# Designing a minibinder for a rhodanese-related sulfurtransferase

The target is a rhodanese-related sulfurtransferase from Gammaproteobacteria.

Target sequence: MHSTVVRPKPATSAEALAHFQRLMAFETDCWDVHYALNHNLQDFVLLDVRSLDTAKKGYIAGATLLPYPTINETTLSSYPDDTVFVVYCAGPHCNATEKAAVKLARLGRAVKKMIGGVTGWIDEGFELISDV

Starting binder: GLSPEEVLAELKYEIFMFHARLDFAGSRFEMKMEYLIDQTAELIASGQLTPKTAQQQKDAMELVTESYKEHVPYIYALHKRRKASILARL

The two are predicted to dock like this:
Amino acid sequence: MHSTVVRPKPATSAEALAHFQRLMAFETDCWDVHYALNHNLQDFVLLDVRSLDTAKKGYIAGATLLPYPTINETTLSSYPDDTVFVVYCAGPHCNATEKAAVKLARLGRAVKKMIGGVTGWIDEGFELISDV
Amino acid sequence: GLSPEEVLAELKYEIFMFHARLDFAGSRFEMKMEYLIDQTAELIASGQLTPKTAQQQKDAMELVTESYKEHVPYIYALHKRRKASILARL
């Protein structure tokens, strides 16, 4: 019997090397996003990919609320083909960012994950806005 | 309104978070710079380091540096504000 730690099996060593050496190509962080928003350097679209009910209680000013299940060709049609998307969700235990990123990548869109999500944003001392 | 005991506990937590934020900021800076250094090494090895790609690498490294120069003072300012806020609740 194998544990669920090693099943699924790890990637090959070559795949792991490529993945871990290229983290900055897949990820951004809360400080970089905050810095860009506060310096008028927002050359990306920030997506909160949580459910609307959750997001309305506290989200990043400048984010578009776009739940990951709703991402498709139609919902992305207003964004130029060269748009860079940055996706975030609740925090390190939320996989909605990966689900959103897969959908965006399958549609040919550039995407990065903001690591830490809302938890990381709060941990950095940054504010949220709410619709309520 | 906090008890002195509650204020002391909140101050200890703020000290912990201050150090955690500084450590994270430094770690992210190092990772970003190392990525750019490694990317530049790849350009050299593949014969793709041109004046244009070299300038792009220089610009990216400068942006990472300028961002970090603002991150650290932000963390210090936040720490000062949080301590004042906690002490005001005595």
């Amino acid at each position: 019997m194998h544990s669920t730690v090693v099943r699924p099996k790890p990637a090959t060593s070559a795949e792991a090397l490529a993945h871990f050496q290229r983290l900055m190509a897949f990820e951004t962080d809360c400080w970089d996003v905050h810095y860009a928003l506060n310096h008028n350097l927002q050359d990306f679209v920030l997506l909160d990919v949580r459910s609307l009910d959750t997001a309305k209680k506290g989200y990043i000013a400048g984010a578009t609320l776009l739940p990951y299940p709703t991402i498709n060709e139609t919902t992305l049609s207003s964004y130029p083909d060269d748009t860079v998307f940055v996706v975030y969700c609740a925090g390190p235990h939320c996989n909605a960012t990966e689900k959103a990123a897969v959908k965006l990548a399958r549609l040919g869109r550039a995407v990065k994950k903001m690591i830490g999500g809302v938890t990381g944003w709060i941990d950095e001392g940054f504010e949220l806005i709410s619709d309520v | 309104g906090l008890s002195p005991e509650e204020v002391l506990a909140e101050l200890k937590y703020e000290i912990f978070m201050f150090h955690a934020r500084l450590d994270f900021a430094g770690s992210r800076f190092e990772m970003k710079m190392e990525y750019l250094i490694d990317q530049t090494a790849e350009l050299i090895a593949s014969g793709q380091l041109t004046p244009k790609t070299a300038q792009q690498q220089k610009d990216a490294m400068e942006l990472v540096t300028e961002s970090y120069k603002e991150h650290v003072p932000y963390i210090y300012a936040l720490h000062k504000r949080r301590k004042a806020s906690i002490l005001a609740r005595l």

All structures and binding outcomes here are computed predictions, not measurements.

## Around the target's Trp31 and Ile115

Problem: Would changing the binder's glutamate 34 to aspartate, histidine 71 to lysine and tyrosine 74 to histidine hurt binding? Glu34 has no stable target contact. His71 and Tyr74 rest on target Trp31 and hydrogen-bond to Glu124 and the Gly125 backbone, respectively.

Solution: No, the predicted effect is negligible. Both new side chains keep Trp31, while Lys71 forms a salt bridge with target Glu124 and His74 bonds to its backbone, probably an even trade. The starting binder remains the working design.

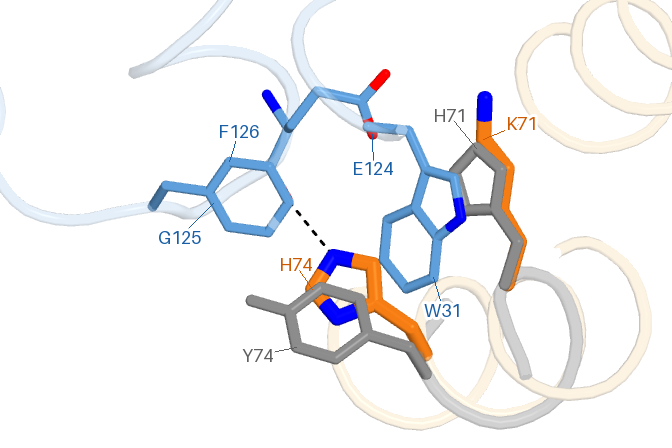
Tyrosine 74 to histidine and histidine 71 to lysine near target Trp31 and Glu124, with old side chains gray, new ones orange and target residues blue. Here and below, any dashes link polar atoms that lie close in one sampled model; a bond that most other predictions lack is treated as absent in the text.

Problem: Is glutamine 39 to glutamate an upgrade? This binder glutamine has no lasting partner on the target.

Solution: No, a predicted sidegrade, and it is set aside. The added charge finds no partner either.

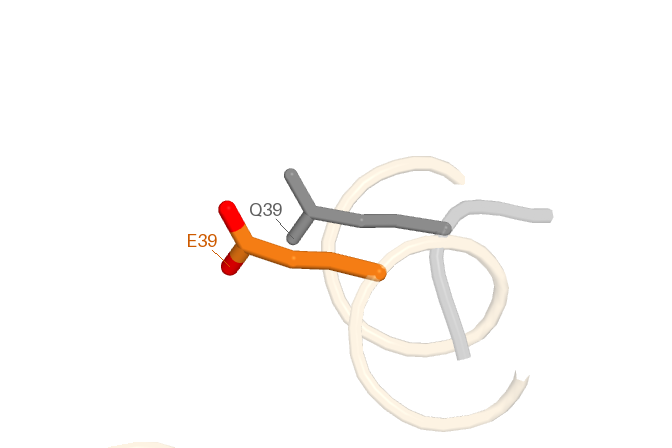
Glutamine 39 to glutamate, with no target residue close enough to draw.

Problem: Weaker or stronger: the binder with phenylalanine 24 to tryptophan, lysine 58 to leucine and threonine 65 to valine? Only Phe24 steadily touches the target, at Ile115.

Solution: Far weaker, by prediction, and discarded. No reliable bound arrangement emerges. Tryptophan may be too bulky here, but this step cannot separate the three replacements.

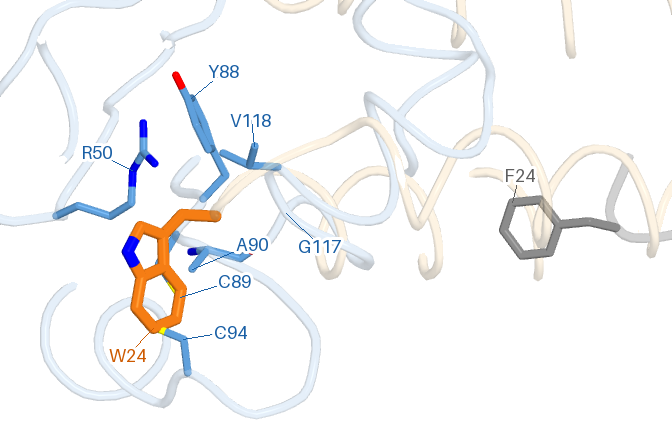
Phenylalanine 24 to tryptophan, overlaid on the earlier design's pose, with target residues including Arg50, Tyr88 and Val118.

Problem: Would glutamate 70 to lysine, tyrosine 74 to phenylalanine and arginine 82 to glutamine be a step backward? Glu70 touches target Trp31 and Tyr35 and hydrogen-bonds to His39. Tyr74 lies against target Trp31 and Phe126, while Arg82 grazes Ile122 and Gly125.

Solution: No, the prediction amounts to standing still, so nothing is kept. Positions 70 and 74 lose their hydrogen bonds but retain their aromatic neighbors, suggesting that packing matters more there.

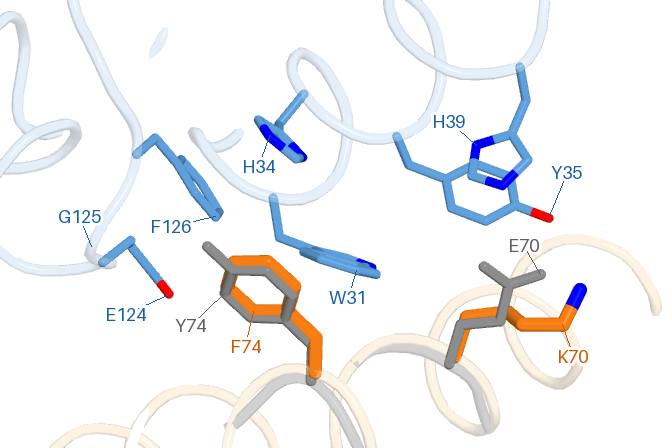
Tyrosine 74 to phenylalanine and glutamate 70 to lysine beside target Trp31, Tyr35, His39 and Phe126.

## The binder's first helix and its surroundings

Problem: Would glycine 26 to glutamate, serine 27 to threonine and aspartate 38 to asparagine hurt how the binder sticks? None of these positions consistently touches the target.

Solution: No, they should actually help, and this becomes the working design. The new residues make no steady contacts to explain the predicted gain. Replacing flexible glycine may stabilize the helix, though that replacement is not tested alone.

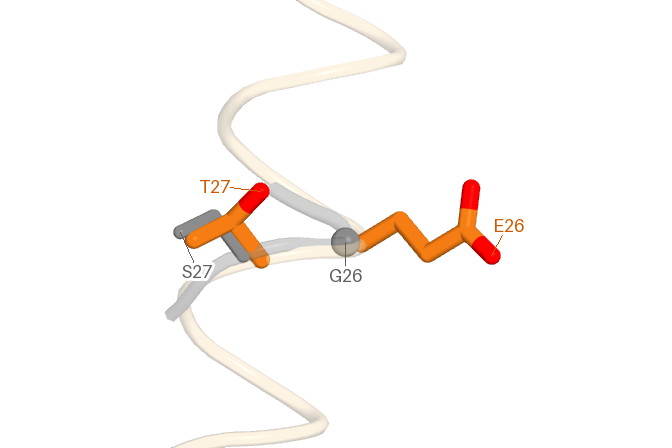
Glycine 26 to glutamate and serine 27 to threonine, with no target residue in drawing range.

Problem: Is combining methionine 31 to tryptophan, leucine 63 to phenylalanine and histidine 71 to leucine an upgrade? Met31 sits on target Met24, Leu63 brushes target Tyr35, and His71 meets target Trp31 and Glu124.

Solution: No, a large predicted downgrade, which is dropped. Phe63 gains packing against target Tyr35 and Leu41, but position 71 loses its hydrogen bond, and binder Phe24 and Leu78 lose contact with Glu124 and Gly125. The added bulk at 31 or 63 may disturb how the helices sit.

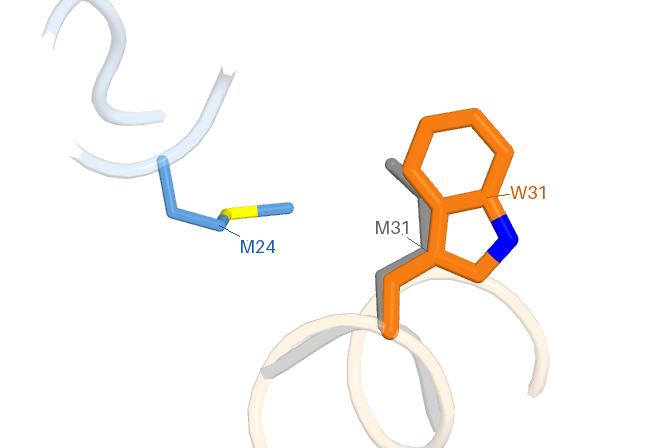
Methionine 31 to tryptophan beside target Met24.

Problem: Weaker or stronger: the binder with isoleucine 15 to glutamate? Ile15 has no regular contact with the target.

Solution: Stronger, in the prediction, so the working design takes it. Glu15 has no partner either, although binder Tyr74 gains a hydrogen bond to the backbone of target Glu124. The benefit is probably indirect, perhaps because a charged side chain suits a water-facing position better than a greasy one.

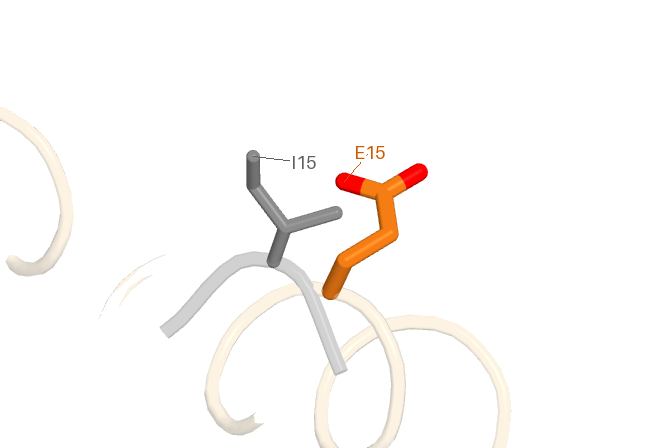
Isoleucine 15 to glutamate, with no target residue near enough to show.

Problem: Would methionine 17 to leucine, histidine 71 to arginine and tyrosine 74 to histidine set the binder back? Met17 currently has no steady contact, while His71 and Tyr74 both engage target Trp31 and Glu124.

Solution: No, modelled binding stays level, and the working design stands. Arg71 makes a salt bridge with Glu124, and both 71 and 74 still lean on Trp31. As with lysine earlier, the charge pair seems to add little.

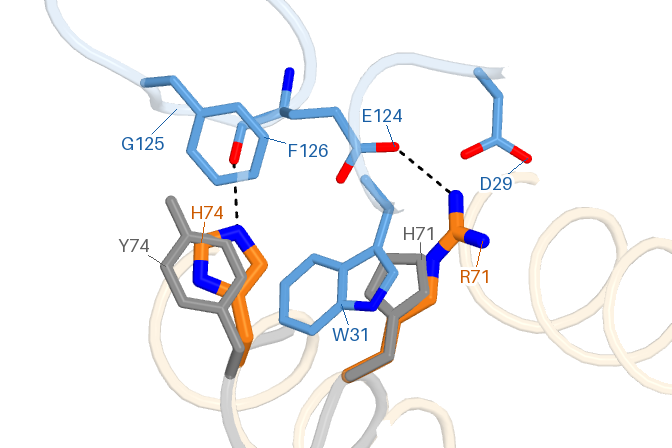
Tyrosine 74 to histidine and histidine 71 to arginine near target Trp31, Glu124 and Phe126.

Problem: Would valine 7 to alanine, glutamate 10 to glutamine and glutamine 39 to glutamate hurt binding? All three binder positions lack a stable target contact.

Solution: No, they are predicted to help, and all carry forward. They still have no partners, but binder Phe24 now meets target Asp29 and Ile115, and binder Lys32 trades its Asp29 salt bridge for contact with Met24. The helix may settle differently. Glu39 did little alone earlier, so the gain may need the other replacements.

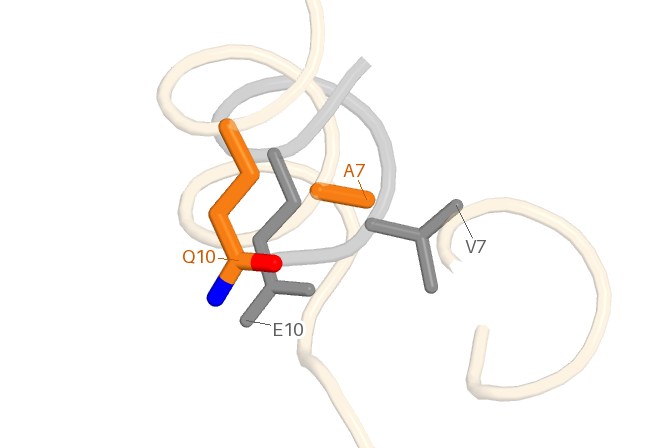
Valine 7 to alanine and glutamate 10 to glutamine, with no target residue close enough to appear.

## The target's acidic patches and their neighbors

Problem: Is arginine 21 to tyrosine an upgrade? Binder Arg21 holds target Asp123 through a salt bridge and a hydrogen bond to its backbone.

Solution: No, more of a computed sidegrade, and it is not adopted. Tyr21 hydrogen-bonds to Asp123 and lies against both it and Glu124, which plausibly offsets the lost charge.

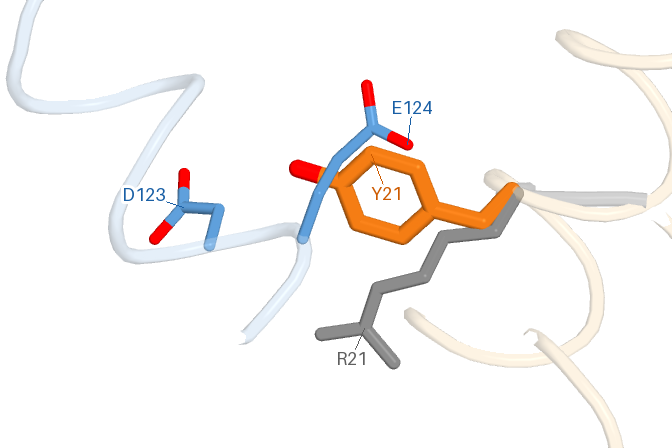
Arginine 21 to tyrosine beside target Asp123 and Glu124.

Problem: Weaker or stronger: the binder with glutamate 70 to serine, histidine 71 to tyrosine and tyrosine 74 to methionine? All three original residues touch target Trp31.

Solution: Neither, says the prediction, leaving the working design unchanged. Ser70 and Met74 keep only Trp31, while Tyr71 adds packing and a hydrogen bond with target Glu124, possibly compensating.

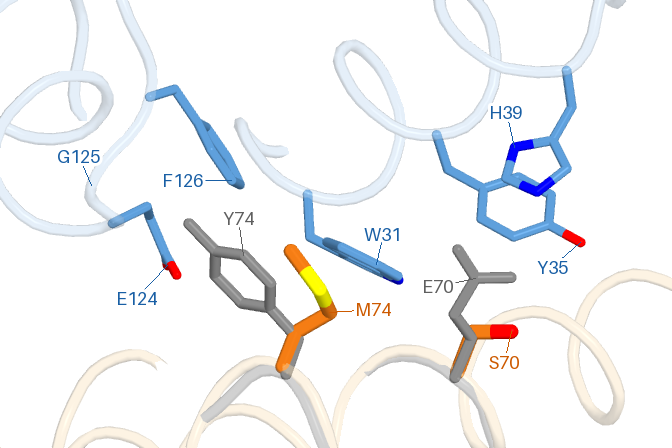
Tyrosine 74 to methionine and glutamate 70 to serine near target Trp31, Tyr35, His39 and Phe126.

Problem: Would arginine 21 to glutamate, lysine 32 to leucine and leucine 78 to isoleucine be a step backward? Arg21 and Lys32 form salt bridges with target Asp123 and Asp32, and Leu78 touches target Glu124.

Solution: Yes, predicted binding worsens sharply, and the set is rejected. Both bridges vanish, Ile78 only skims the target, and binder Arg28 switches from target Glu27 to Asp32. Removing positive charges and adding a negative one probably suits this acidic surface poorly.

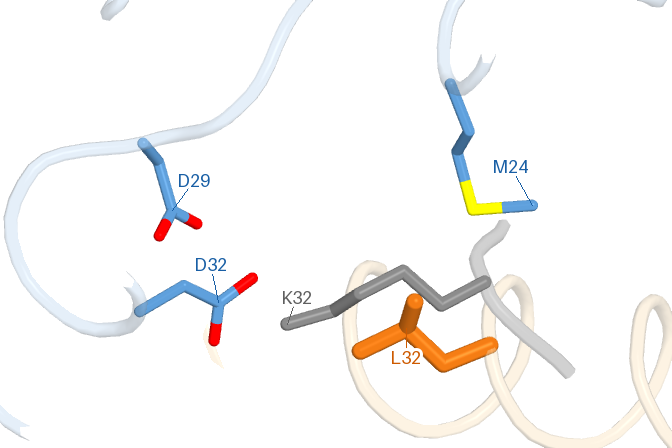
Lysine 32 to leucine near target Met24, Asp29 and Asp32.

## Across the target's Met24 and Trp31

Problem: Would the binder's tyrosine 35 to tryptophan, serine 67 to methionine and glutamate 70 to phenylalanine hurt its grip? Binder Tyr35 covers target Met24 and Ala25, while Ser67 and Glu70 meet Trp31 and the target's own Tyr35.

Solution: No, little change is expected, and none is kept. Trp35 also reaches target Arg22, and Met67 reaches Asp32, but side-chain hydrogen bonds to target Trp31 and His39 disappear. Gains and losses may cancel.

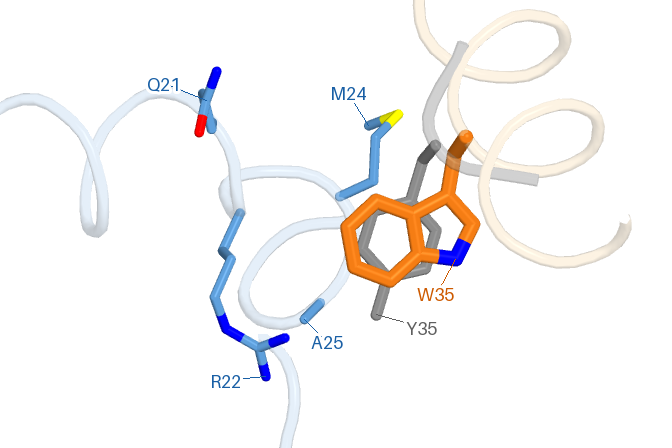
Tyrosine 35 to tryptophan beside target Gln21, Arg22, Met24 and Ala25.

Problem: Are histidine 71 to phenylalanine, tyrosine 74 to histidine and arginine 82 to lysine an upgrade? The first two rest on target Trp31, and Arg82 now bonds to target Ile122 and Asp123.

Solution: No, a modelled sidegrade, so the working design holds. Phe71 and His74 both contact target Trp31 and Glu124, while Lys82 hardly reaches Asp123. Arginine's bonds here appear dispensable or compensated.

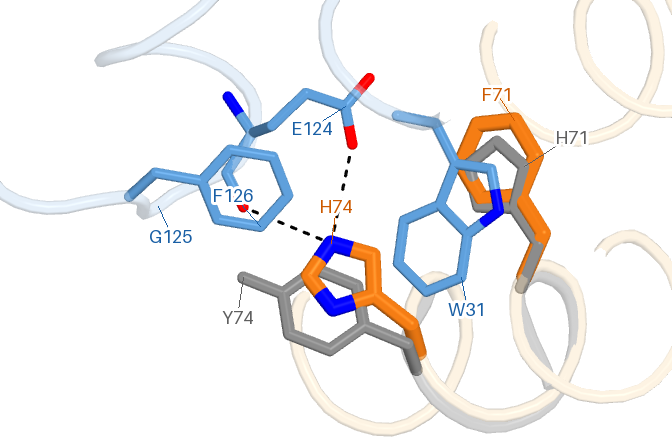
Tyrosine 74 to histidine and histidine 71 to phenylalanine near target Trp31, Glu124 and Phe126.

Problem: Weaker or stronger: the binder with arginine 21 to asparagine, arginine 28 to methionine and tyrosine 35 to aspartate? Arg21 pairs with target Asp123 and Arg28 with target Glu27 and Asp29, while binder Tyr35 covers Met24 and Ala25.

Solution: Much weaker, as computed, and left behind. Those salt bridges disappear, and packing around target Met24 thins. Lost charge pairing and lost hydrophobic cover are both plausible causes, though no replacement is isolated.

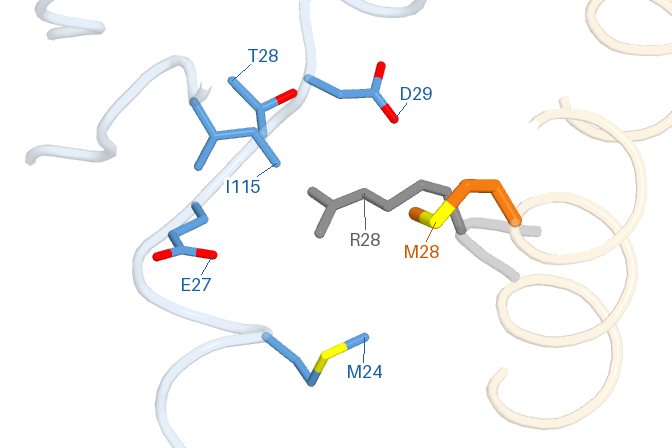
Arginine 28 to methionine near target Met24, Glu27, Asp29 and Ile115.

Problem: Would tyrosine 74 to histidine alone be a step backward? Tyr74 touches target Trp31 and Phe126 and hydrogen-bonds to the Glu124 backbone.

Solution: No, predicted binding stands still, and tyrosine stays. Histidine reproduces these contacts, probably because it too is a polar aromatic ring.

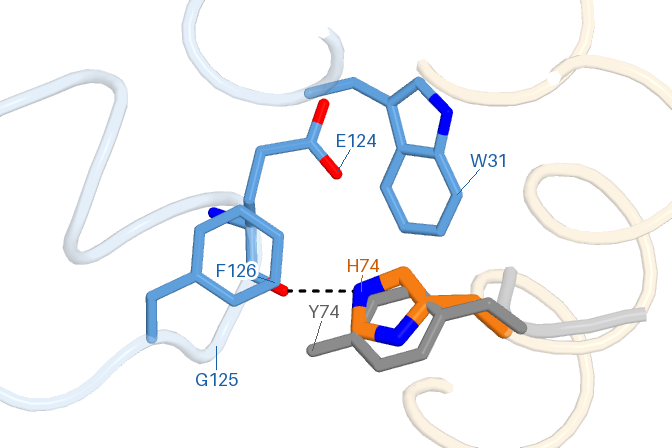
Tyrosine 74 to histidine beside target Trp31, Glu124, Gly125 and Phe126.

## The whole interface

The best design combines glycine 26 to glutamate, serine 27 to threonine, aspartate 38 to asparagine, isoleucine 15 to glutamate, valine 7 to alanine, glutamate 10 to glutamine and glutamine 39 to glutamate. It is predicted to bind far better than the start, with a confidently modelled interface.

Final binder: GLSPEEALAQLKYEEFMFHARLDFAETRFEMKMEYLINETAELIASGQLTPKTAQQQKDAMELVTESYKEHVPYIYALHKRRKASILARL

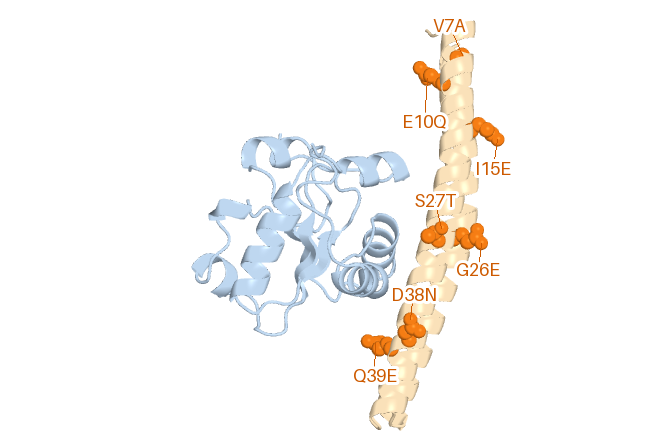
The final complex, with the target pale blue, the binder pale orange and side chains that differ from the start as orange spheres.

The predictions favor a first helix that offers long, positive side chains to the target's acids: Arg21 for Asp123, Arg28 for Glu27 and Asp29, and Lys32 for Asp32. Tyrosine can stand in at 21. Alongside these, binder Phe24, Met31 and Tyr35 supply hydrophobic cover for target Ile115 and the Met24 patch.

On the second helix, binder positions 67, 70, 71 and 74 surround target Trp31. They accept varied side chains that keep that contact, and individual side-chain hydrogen bonds seem negotiable.

The predictions disfavor combinations that strip the first helix's salt bridges or put larger rings at 24, or at 31 and 63. Every retained replacement lies on the first helix without steadily touching the target, so the favored approach is to preserve the contact face and refine the positions around it.